Researcher: The target is a DUF4296 domain-containing protein from Hymenobacter: MKNRFVLLLFLLSGIVGACQKPEDVVPPRQLVPQNKMVSLLADIHILESRVDAAALPTDSARALFRQQQQQLFKRYDVTDSSFRQSYRYYAVHGKDLDDIYKTVVDTLSKREIRLGGHPE

The starting nanobody, numbered sequentially, is: EVQLVESGGGLVQPGRSLTLSCAASGFTSRYSVMGWYRQAPGKQRELVAAILAKRKYYADSVKGRFTISRDNAKNSIYLQMNSLRPEDTALYYCAKAVEFPKYLDEEEEYDYWGQGTQVTVSS

Folding the sequences together gives this model.
């Protein structure tokens, strides 16, 4: 009885010390700043649109998108891991990702007008 | 906690229309990827449509017949299904991803799933 009670208290102390709260708010070590995230996401969505317009078979479309997305990450000096962890960090709070995407949508609209132009 | 609740399924005749709804509850970004999946008996679950920001994606089998839309104020997505066929008979699931998905048609990319709503298309 005493030994089982002492073991239970030791286990409870360990569990309490290791218990994670649902608030995973710690930013990743290489957090992509919001302004860079806006530019990167805008370019990713432009890339998605270009690949879709090419009307490739699914496997070819996936390979092209993956290859070109890796080039975008290199150009922005981010890794796949830092991008995904930063996106998740902003998405978990919702408001941060919403603020980012409001600007992304704005950027895509302005870039589409500049690139496509009405005379075209 | 994020919950997804589908509605609008039912039994309809071929050529008719249905609108599916999916309401998301809990705090989550309105721009995170959401999509509709379906699973017919004896088949693997497949992507039907997805929406990422303002971009919409469709399976080839439903292009021109189905339309996905989003109402950010209601934190909801919809699937308008026109010209329904017997092969559209399936359990339709709403899904949501927190992370940026590598591929929209990989179901392991989606973190939250609804219980599904049955669509049956038969005479």
């Amino acid at each position: 009885m005493k030994n089982r009670f002492v073991l239970l208290l030791f286990l409870l102390s360990g569990i309490v010390g290791a218990c994670q709260k649902p608030e995973d708010v710690v930013p990743p070590r290489q957090l992509v700043p919001q302004n860079k995230m806006v530019s990167l996401l805008a370019d990713i969505h432009i890339l998605e649109s270009r690949v879709d317009a090419a009307a490739l078979p699914t496997d070819s479309a996936r390979a092209l998108f993956r290859q070109q997305q890796q080039q975008l990450f290199k150009r922005y000096d981010v890794t796949d891991s830092s991008f995904r962890q930063s996106y998740r960090y902003y998405a978990v709070h919702g408001k941060d990702l919403d603020d980012i995407y409001k600007t992304v949508v704005d950027t895509l609209s302005k870039r589409e007008i500049r690139l496509g132009g009405h005379p075209e | 906690e994020v919950q997804l609740v589908e509605s609008g399924g039912g039994l309809v005749q071929p050529g008719r229309s249905l609108t599916l709804s999916c309401a998301a509850s809990g705090f989550t970004s309105r721009y995170s990827v959401m999509g509709w999946y379906r699973q017919a008996p004896g088949k693997q679950r497949e992507l039907v449509a997805a929406i990422l920001a303002k971009r919409k994606y469709y399976a080839d089998s439903v292009k021109g017949r189905f339309t996905i839309s989003r109402d950010n104020a209601k934190n909801s997505i919809y699937l308008q299904m026109n010209s329904l066929r017997p092969e559209d008979t399936a359990l339709y699931y709403c899904a949501k991803a927190v992370e940026f998905p590598k591929y929209l048609d990989e179901e392991e990319e989606y973190d939250y799933w609804g219980q599904g709503t049955q669509v049956t298309v038969s005479s």

Modeller: All structures and binding effects discussed here are computed, not measured.

Researcher: What does Y31E/R55L/Y103I do to the nanobody?

Modeller: Predicted affinity decreases sharply. Originally, Y31 rests on target D98 and Y101, R55 on target E48 and S49, and Y103 on target R62 and R66. The variant cannot be placed reliably, so its contacts offer no explanation.

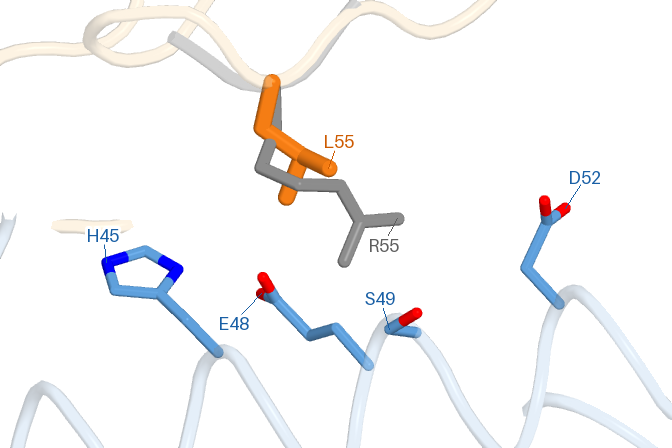
R55L overlaid on the earlier pose near target E48 and S49, with the old side chain gray, the new orange and target residues blue. Dashes in these pictures mark polar contacts in a single prediction; the description keeps to bonds found in a majority of the models.

Researcher: And K54I/K102R/Y103F?

Modeller: Predicted affinity increases, making this the best design so far. In CDR2, K54 touches target V105, whereas I54 lies against target H45, Y101 and L115, a largely nonpolar patch that plausibly suits isoleucine. In CDR3, R102 gains a salt bridge to target D80, despite nearby positive charges, and F103 keeps the tyrosine's contacts. No mutation can be credited alone.

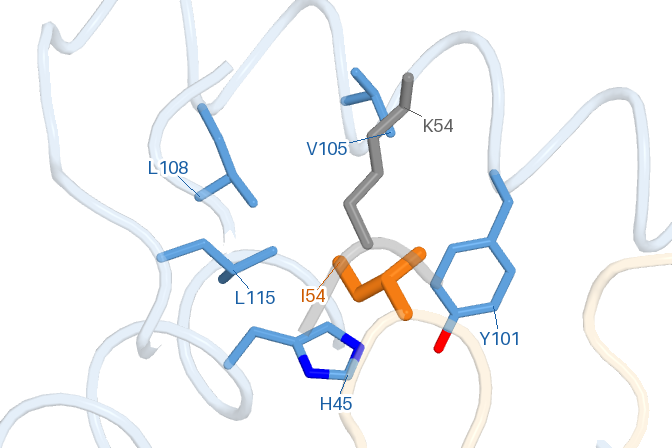
K54I among target H45, Y101, V105 and L115.

Researcher: What about adding T28V/R55K/V98A?

Modeller: That decreases predicted affinity. K55 pairs with target D52, but gives up arginine's salt bridge to target E48 and contact with G116, possibly a poor trade. V28 makes no lasting contact, and A98 still reaches target R88.

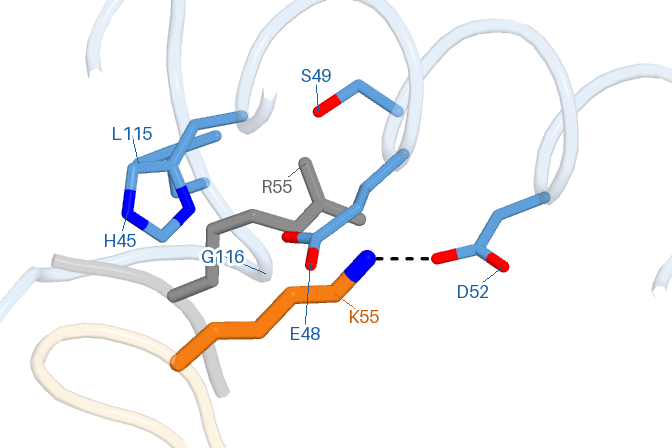
R55K beside target E48, D52 and G116.

Researcher: How does S29T/Y112R fare?

Modeller: Its predicted affinity decreases. S29 hydrogen-bonds to target D98, while Y112 hydrogen-bonds to target E23 and leans on P22. Neither replacement holds a steady contact, and the binder shifts, suggesting that one or both original residues help position it.

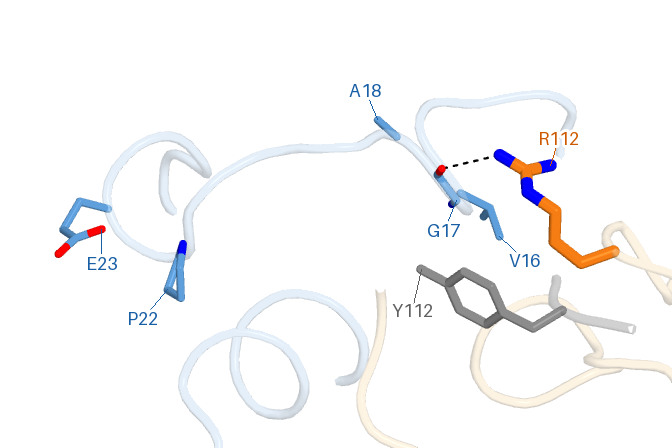
Y112R near target P22 and E23.

Researcher: What happens with I54T/F103Y/Y112I?

Modeller: There is a large decrease in predicted affinity. With no dependable pose, the cause is uncertain. Threonine offers less nonpolar surface to target Y101 and L115, and I112 cannot reproduce tyrosine's hydrogen bond to target E23. Position 103 simply returns to its starting residue.

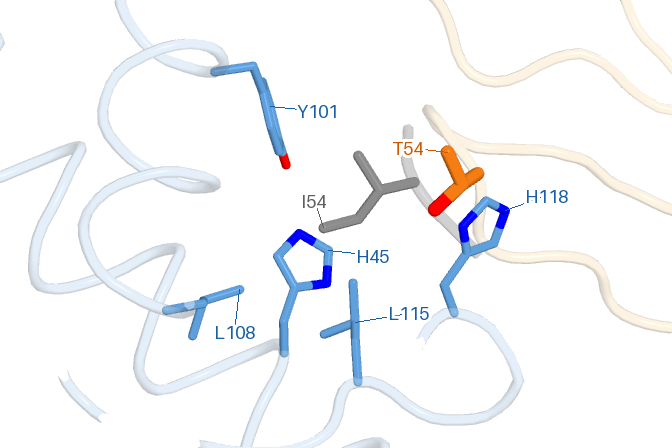
I54T overlaid on the earlier pose near target H45, Y101 and L115.

Researcher: And D105Y/E106D?

Modeller: This pair increases predicted affinity and is carried forward. Both old residues form salt bridges with target R62. The shorter D106 keeps its bridge, while Y105 only grazes target D52. Binder F103 also moves from target R66 onto A61 and F65, so better nonpolar packing may contribute.

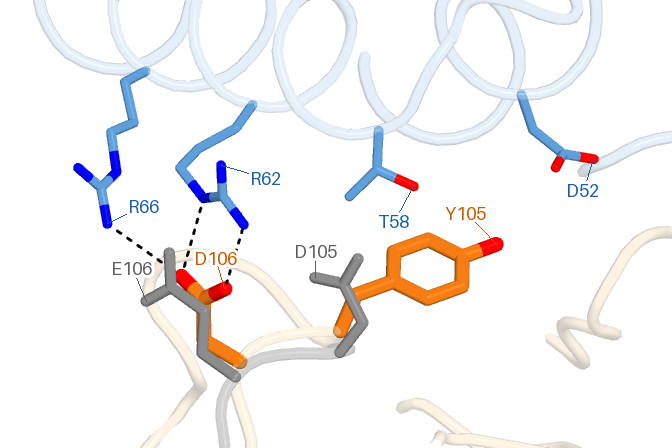
D105Y/E106D near target D52 and R62, with the old binder overlaid on the new pose.

Researcher: What does S32D/Y57H/V98L do?

Modeller: Predicted affinity increases, and this becomes the best design so far. The mutated residues explain little: D32 brushes target L97, H57 loses tyrosine's hydrogen bond to target E48, and L98 contacts target R88 as valine does. The benefit may be indirect, since S29 and the R30 backbone in CDR1 gain hydrogen bonds to target D98, although R30 loses its salt bridge there.

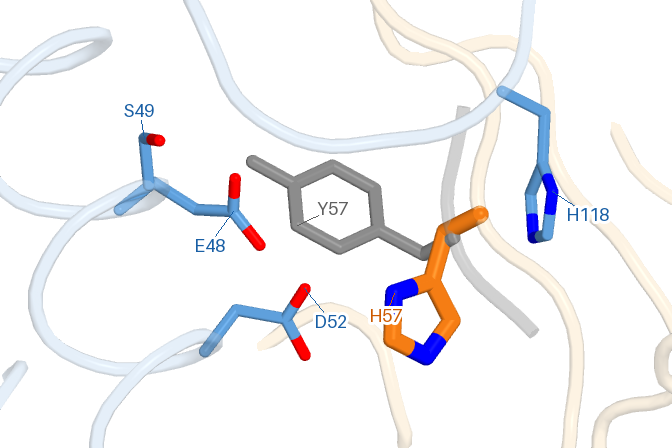
Y57H beside target E48 and D52.

Researcher: How about R30K/P101R?

Modeller: Predicted affinity decreases steeply. K30 still touches target D98 but loses the backbone hydrogen bond. P101 hardly meets the target, and R101 only skims target Q69 and R84. Removing proline might loosen CDR3, but the contacts alone don't explain so large a loss.

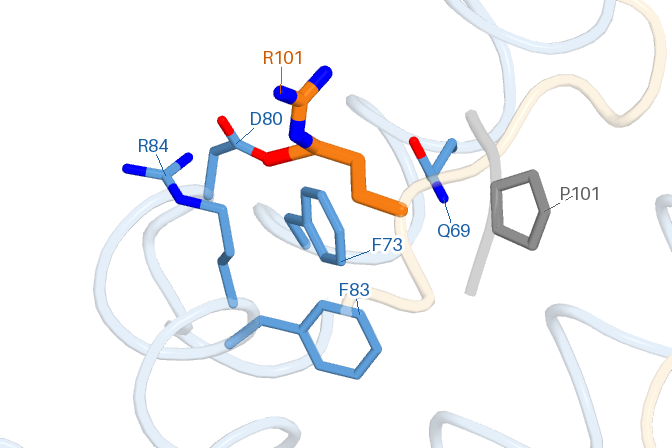
P101R near target Q69 and R84, with the old binder overlaid on the new pose.

Researcher: And F27L/Y58K/L98G?

Modeller: The variant's predicted affinity decreases. L27 keeps phenylalanine's contact with target V92 but not E23, and G98 has no side chain to lay against target R88. Lost packing is a plausible cause. Position 58 has little contact either way.

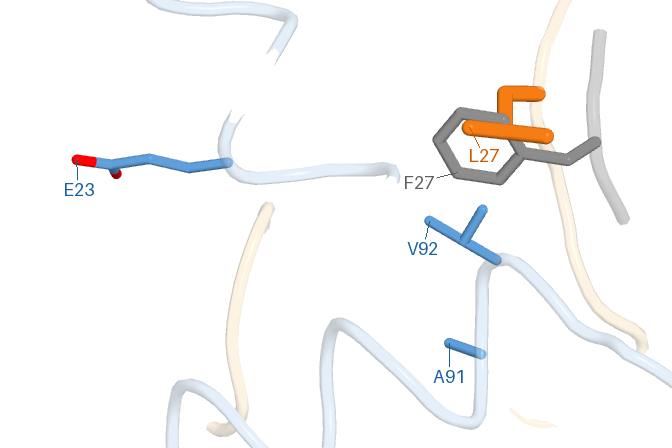
F27L near target E23, A91 and V92.

Researcher: What comes of D32T/R55E?

Modeller: Predicted affinity is essentially unchanged, so the variant is not kept. The charge reversal removes salt bridges to target E48 and D52, leaving E55 against target H45. T32 stays peripheral, but CDR1 gains backbone hydrogen bonds to target A91 and Y87. These may compensate, or the bridges may contribute little.

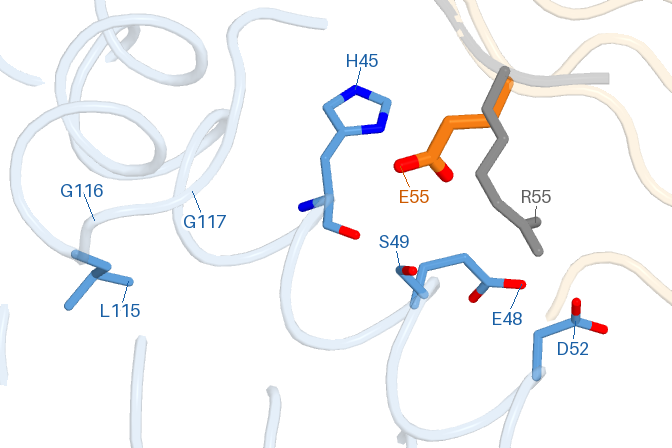
R55E among target H45, E48 and D52.

Researcher: What about E99A/P101E/L104R?

Modeller: Together they decrease predicted affinity. A99 loses glutamate's packing against target R84, and neither E101 nor R104 finds a stable partner. Nearby, F103 loses target T58 and D106 packs less against target R62, suggesting a less favorably seated CDR3.

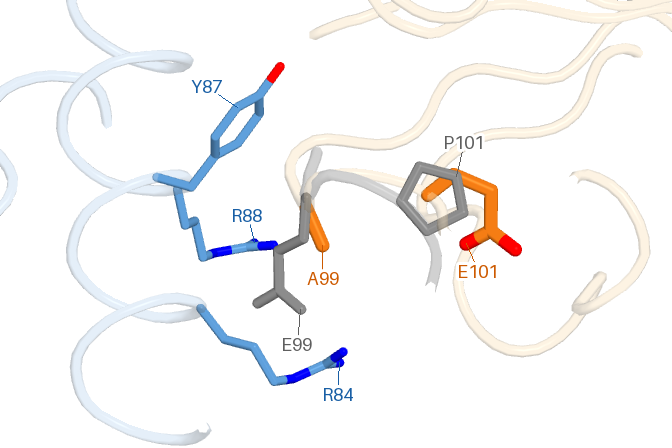
E99A/P101E near target R84, Y87 and R88.

Researcher: How does F100D/R102W/D106E compare?

Modeller: Predicted affinity decreases. F100 nestles among target I44, H45, F83 and Y87, whereas D100 forms a salt bridge with target R84. The binder shifts, and W102 takes over target I44 and F83, perhaps partly replacing the lost ring. E106 retains the bridge to target R62 but not R66.

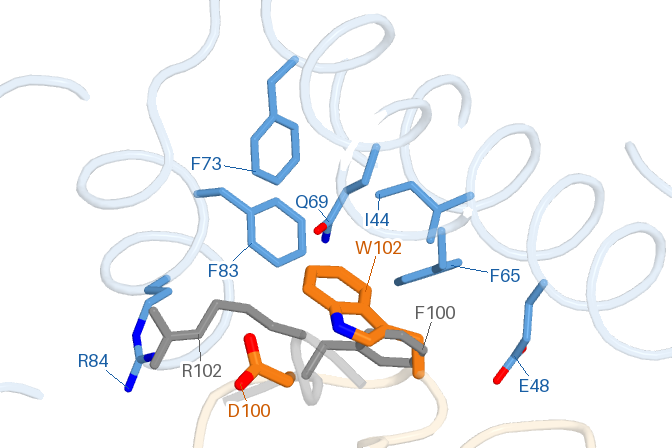
F100D/R102W near target I44, F83 and R84, with the old binder overlaid on the new pose.

Researcher: And I54G/L98S?

Modeller: A decrease in predicted affinity follows. G54 makes a backbone hydrogen bond to target G117, and S98 hydrogen-bonds to target R88. These apparently don't repay the lost packing of isoleucine against target H45, Y101 and L115, and of leucine against R88.

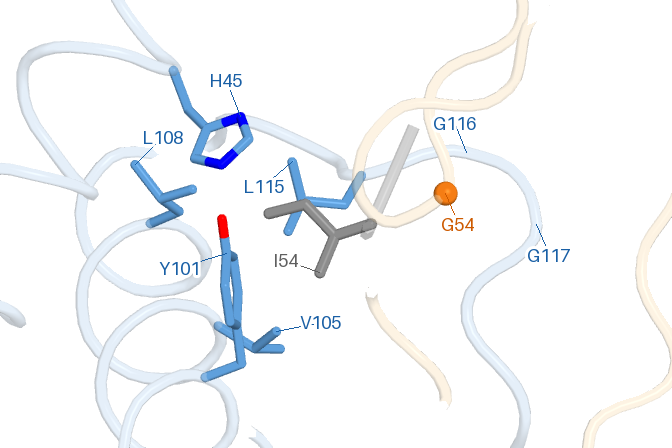
I54G near target H45, Y101, L115 and G117.

Researcher: What does F100Y/R102F give?

Modeller: It decreases predicted affinity. Y100 hydrogen-bonds to target H45 and E48, but loses target I44 and the backbone bond to R84. F102 touches more of the target than arginine does, including F73 and F83. The added hydroxyl may fit poorly at position 100, though the two effects can't be separated.

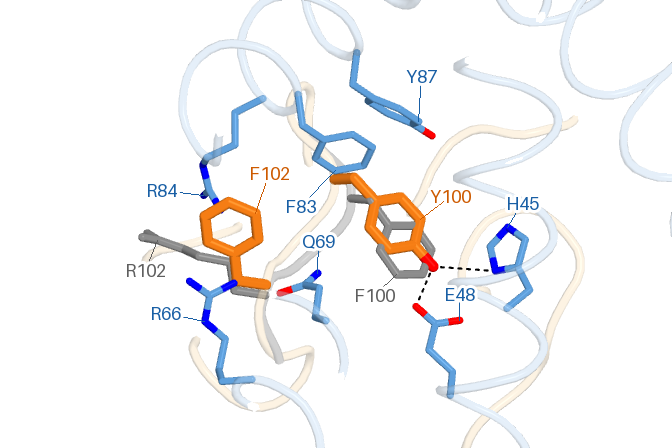
F100Y/R102F among target H45, E48, F83 and R84.

Researcher: How about H57R/L98D/F100S?

Modeller: Predicted affinity decreases greatly. R57 and binder D98 gain salt bridges to target D52 and R88, respectively, but S100 keeps only target Y87 of phenylalanine's partners. The binder shifts, and CDR1 loses its hydrogen bonds to target D98. New charge pairs seemingly cannot replace the lost nonpolar packing.

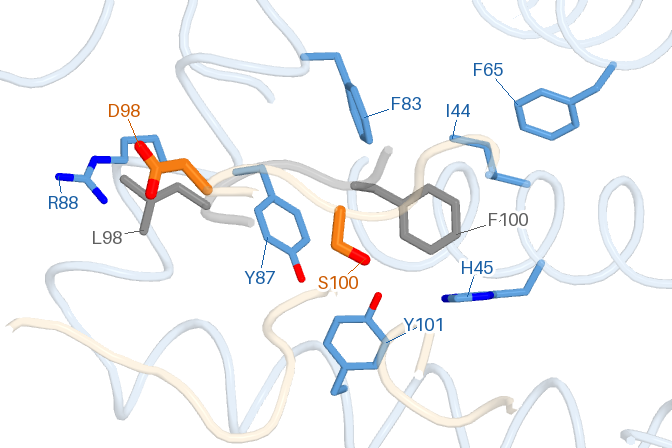
L98D/F100S near target I44, F83, Y87 and R88.

Researcher: And H57R/F103E?

Modeller: The decrease in predicted affinity is large. F103 lies across target T58, A61, R62 and F65, whereas E103 only pairs with R62. Binder D106 loses its bridges to target R62 and R66, perhaps through competition between the acids. R57 again pairs with target D52, but both variants carrying it fare badly, so it may share the blame.

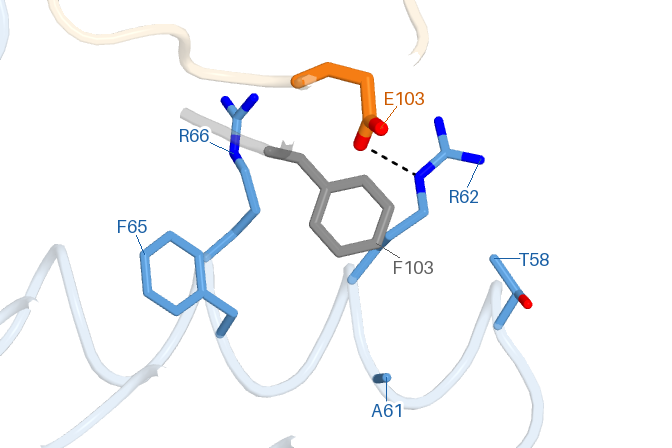
F103E beside target T58, A61, R62 and F65.

Researcher: Which design is best overall?

Modeller: The one combining K54I/K102R/Y103F, D105Y/E106D and S32D/Y57H/V98L. Its interface is confidently modelled, and its predicted affinity is far above the starting design's: EVQLVESGGGLVQPGRSLTLSCAASGFTSRYDVMGWYRQAPGKQRELVAAILAIRKHYADSVKGRFTISRDNAKNSIYLQMNSLRPEDTALYYCAKALEFPRFLYDEEEYDYWGQGTQVTVSS

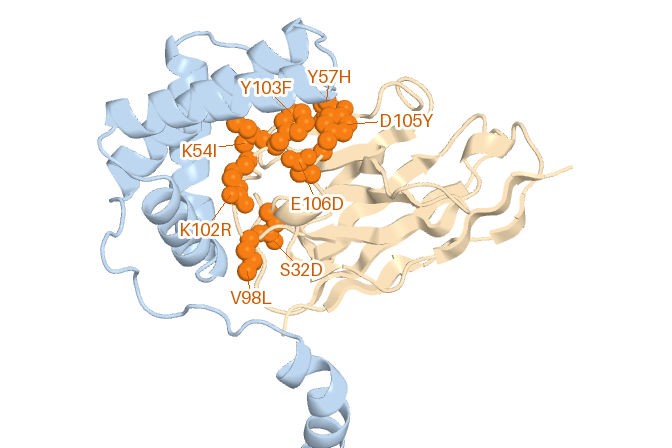
The final complex, with the target pale blue, the binder pale orange and side chains that differ from the start as orange spheres.

Researcher: What does this target want from a binder?

Modeller: The predictions favor nonpolar packing at several binder positions: phenylalanine at 100 against target I44, H45, F83 and Y87; phenylalanine at 103 against target A61 and F65; isoleucine at 54 against target Y101 and L115; and an aliphatic residue such as leucine at 98 along target R88.

Around these, they favor aspartate at 106 facing target R62 and R66, hydrogen bonds from S29 and the R30 backbone to target D98, and aromatic F27 and Y112 near target E23. The positive charge at 55 appears negotiable.

They disfavor shrinking or charging the nonpolar anchors, even in exchange for new hydrogen bonds or salt bridges, and possibly replacing binder P101. Because every variant combines mutations, these preferences for single positions remain inferences.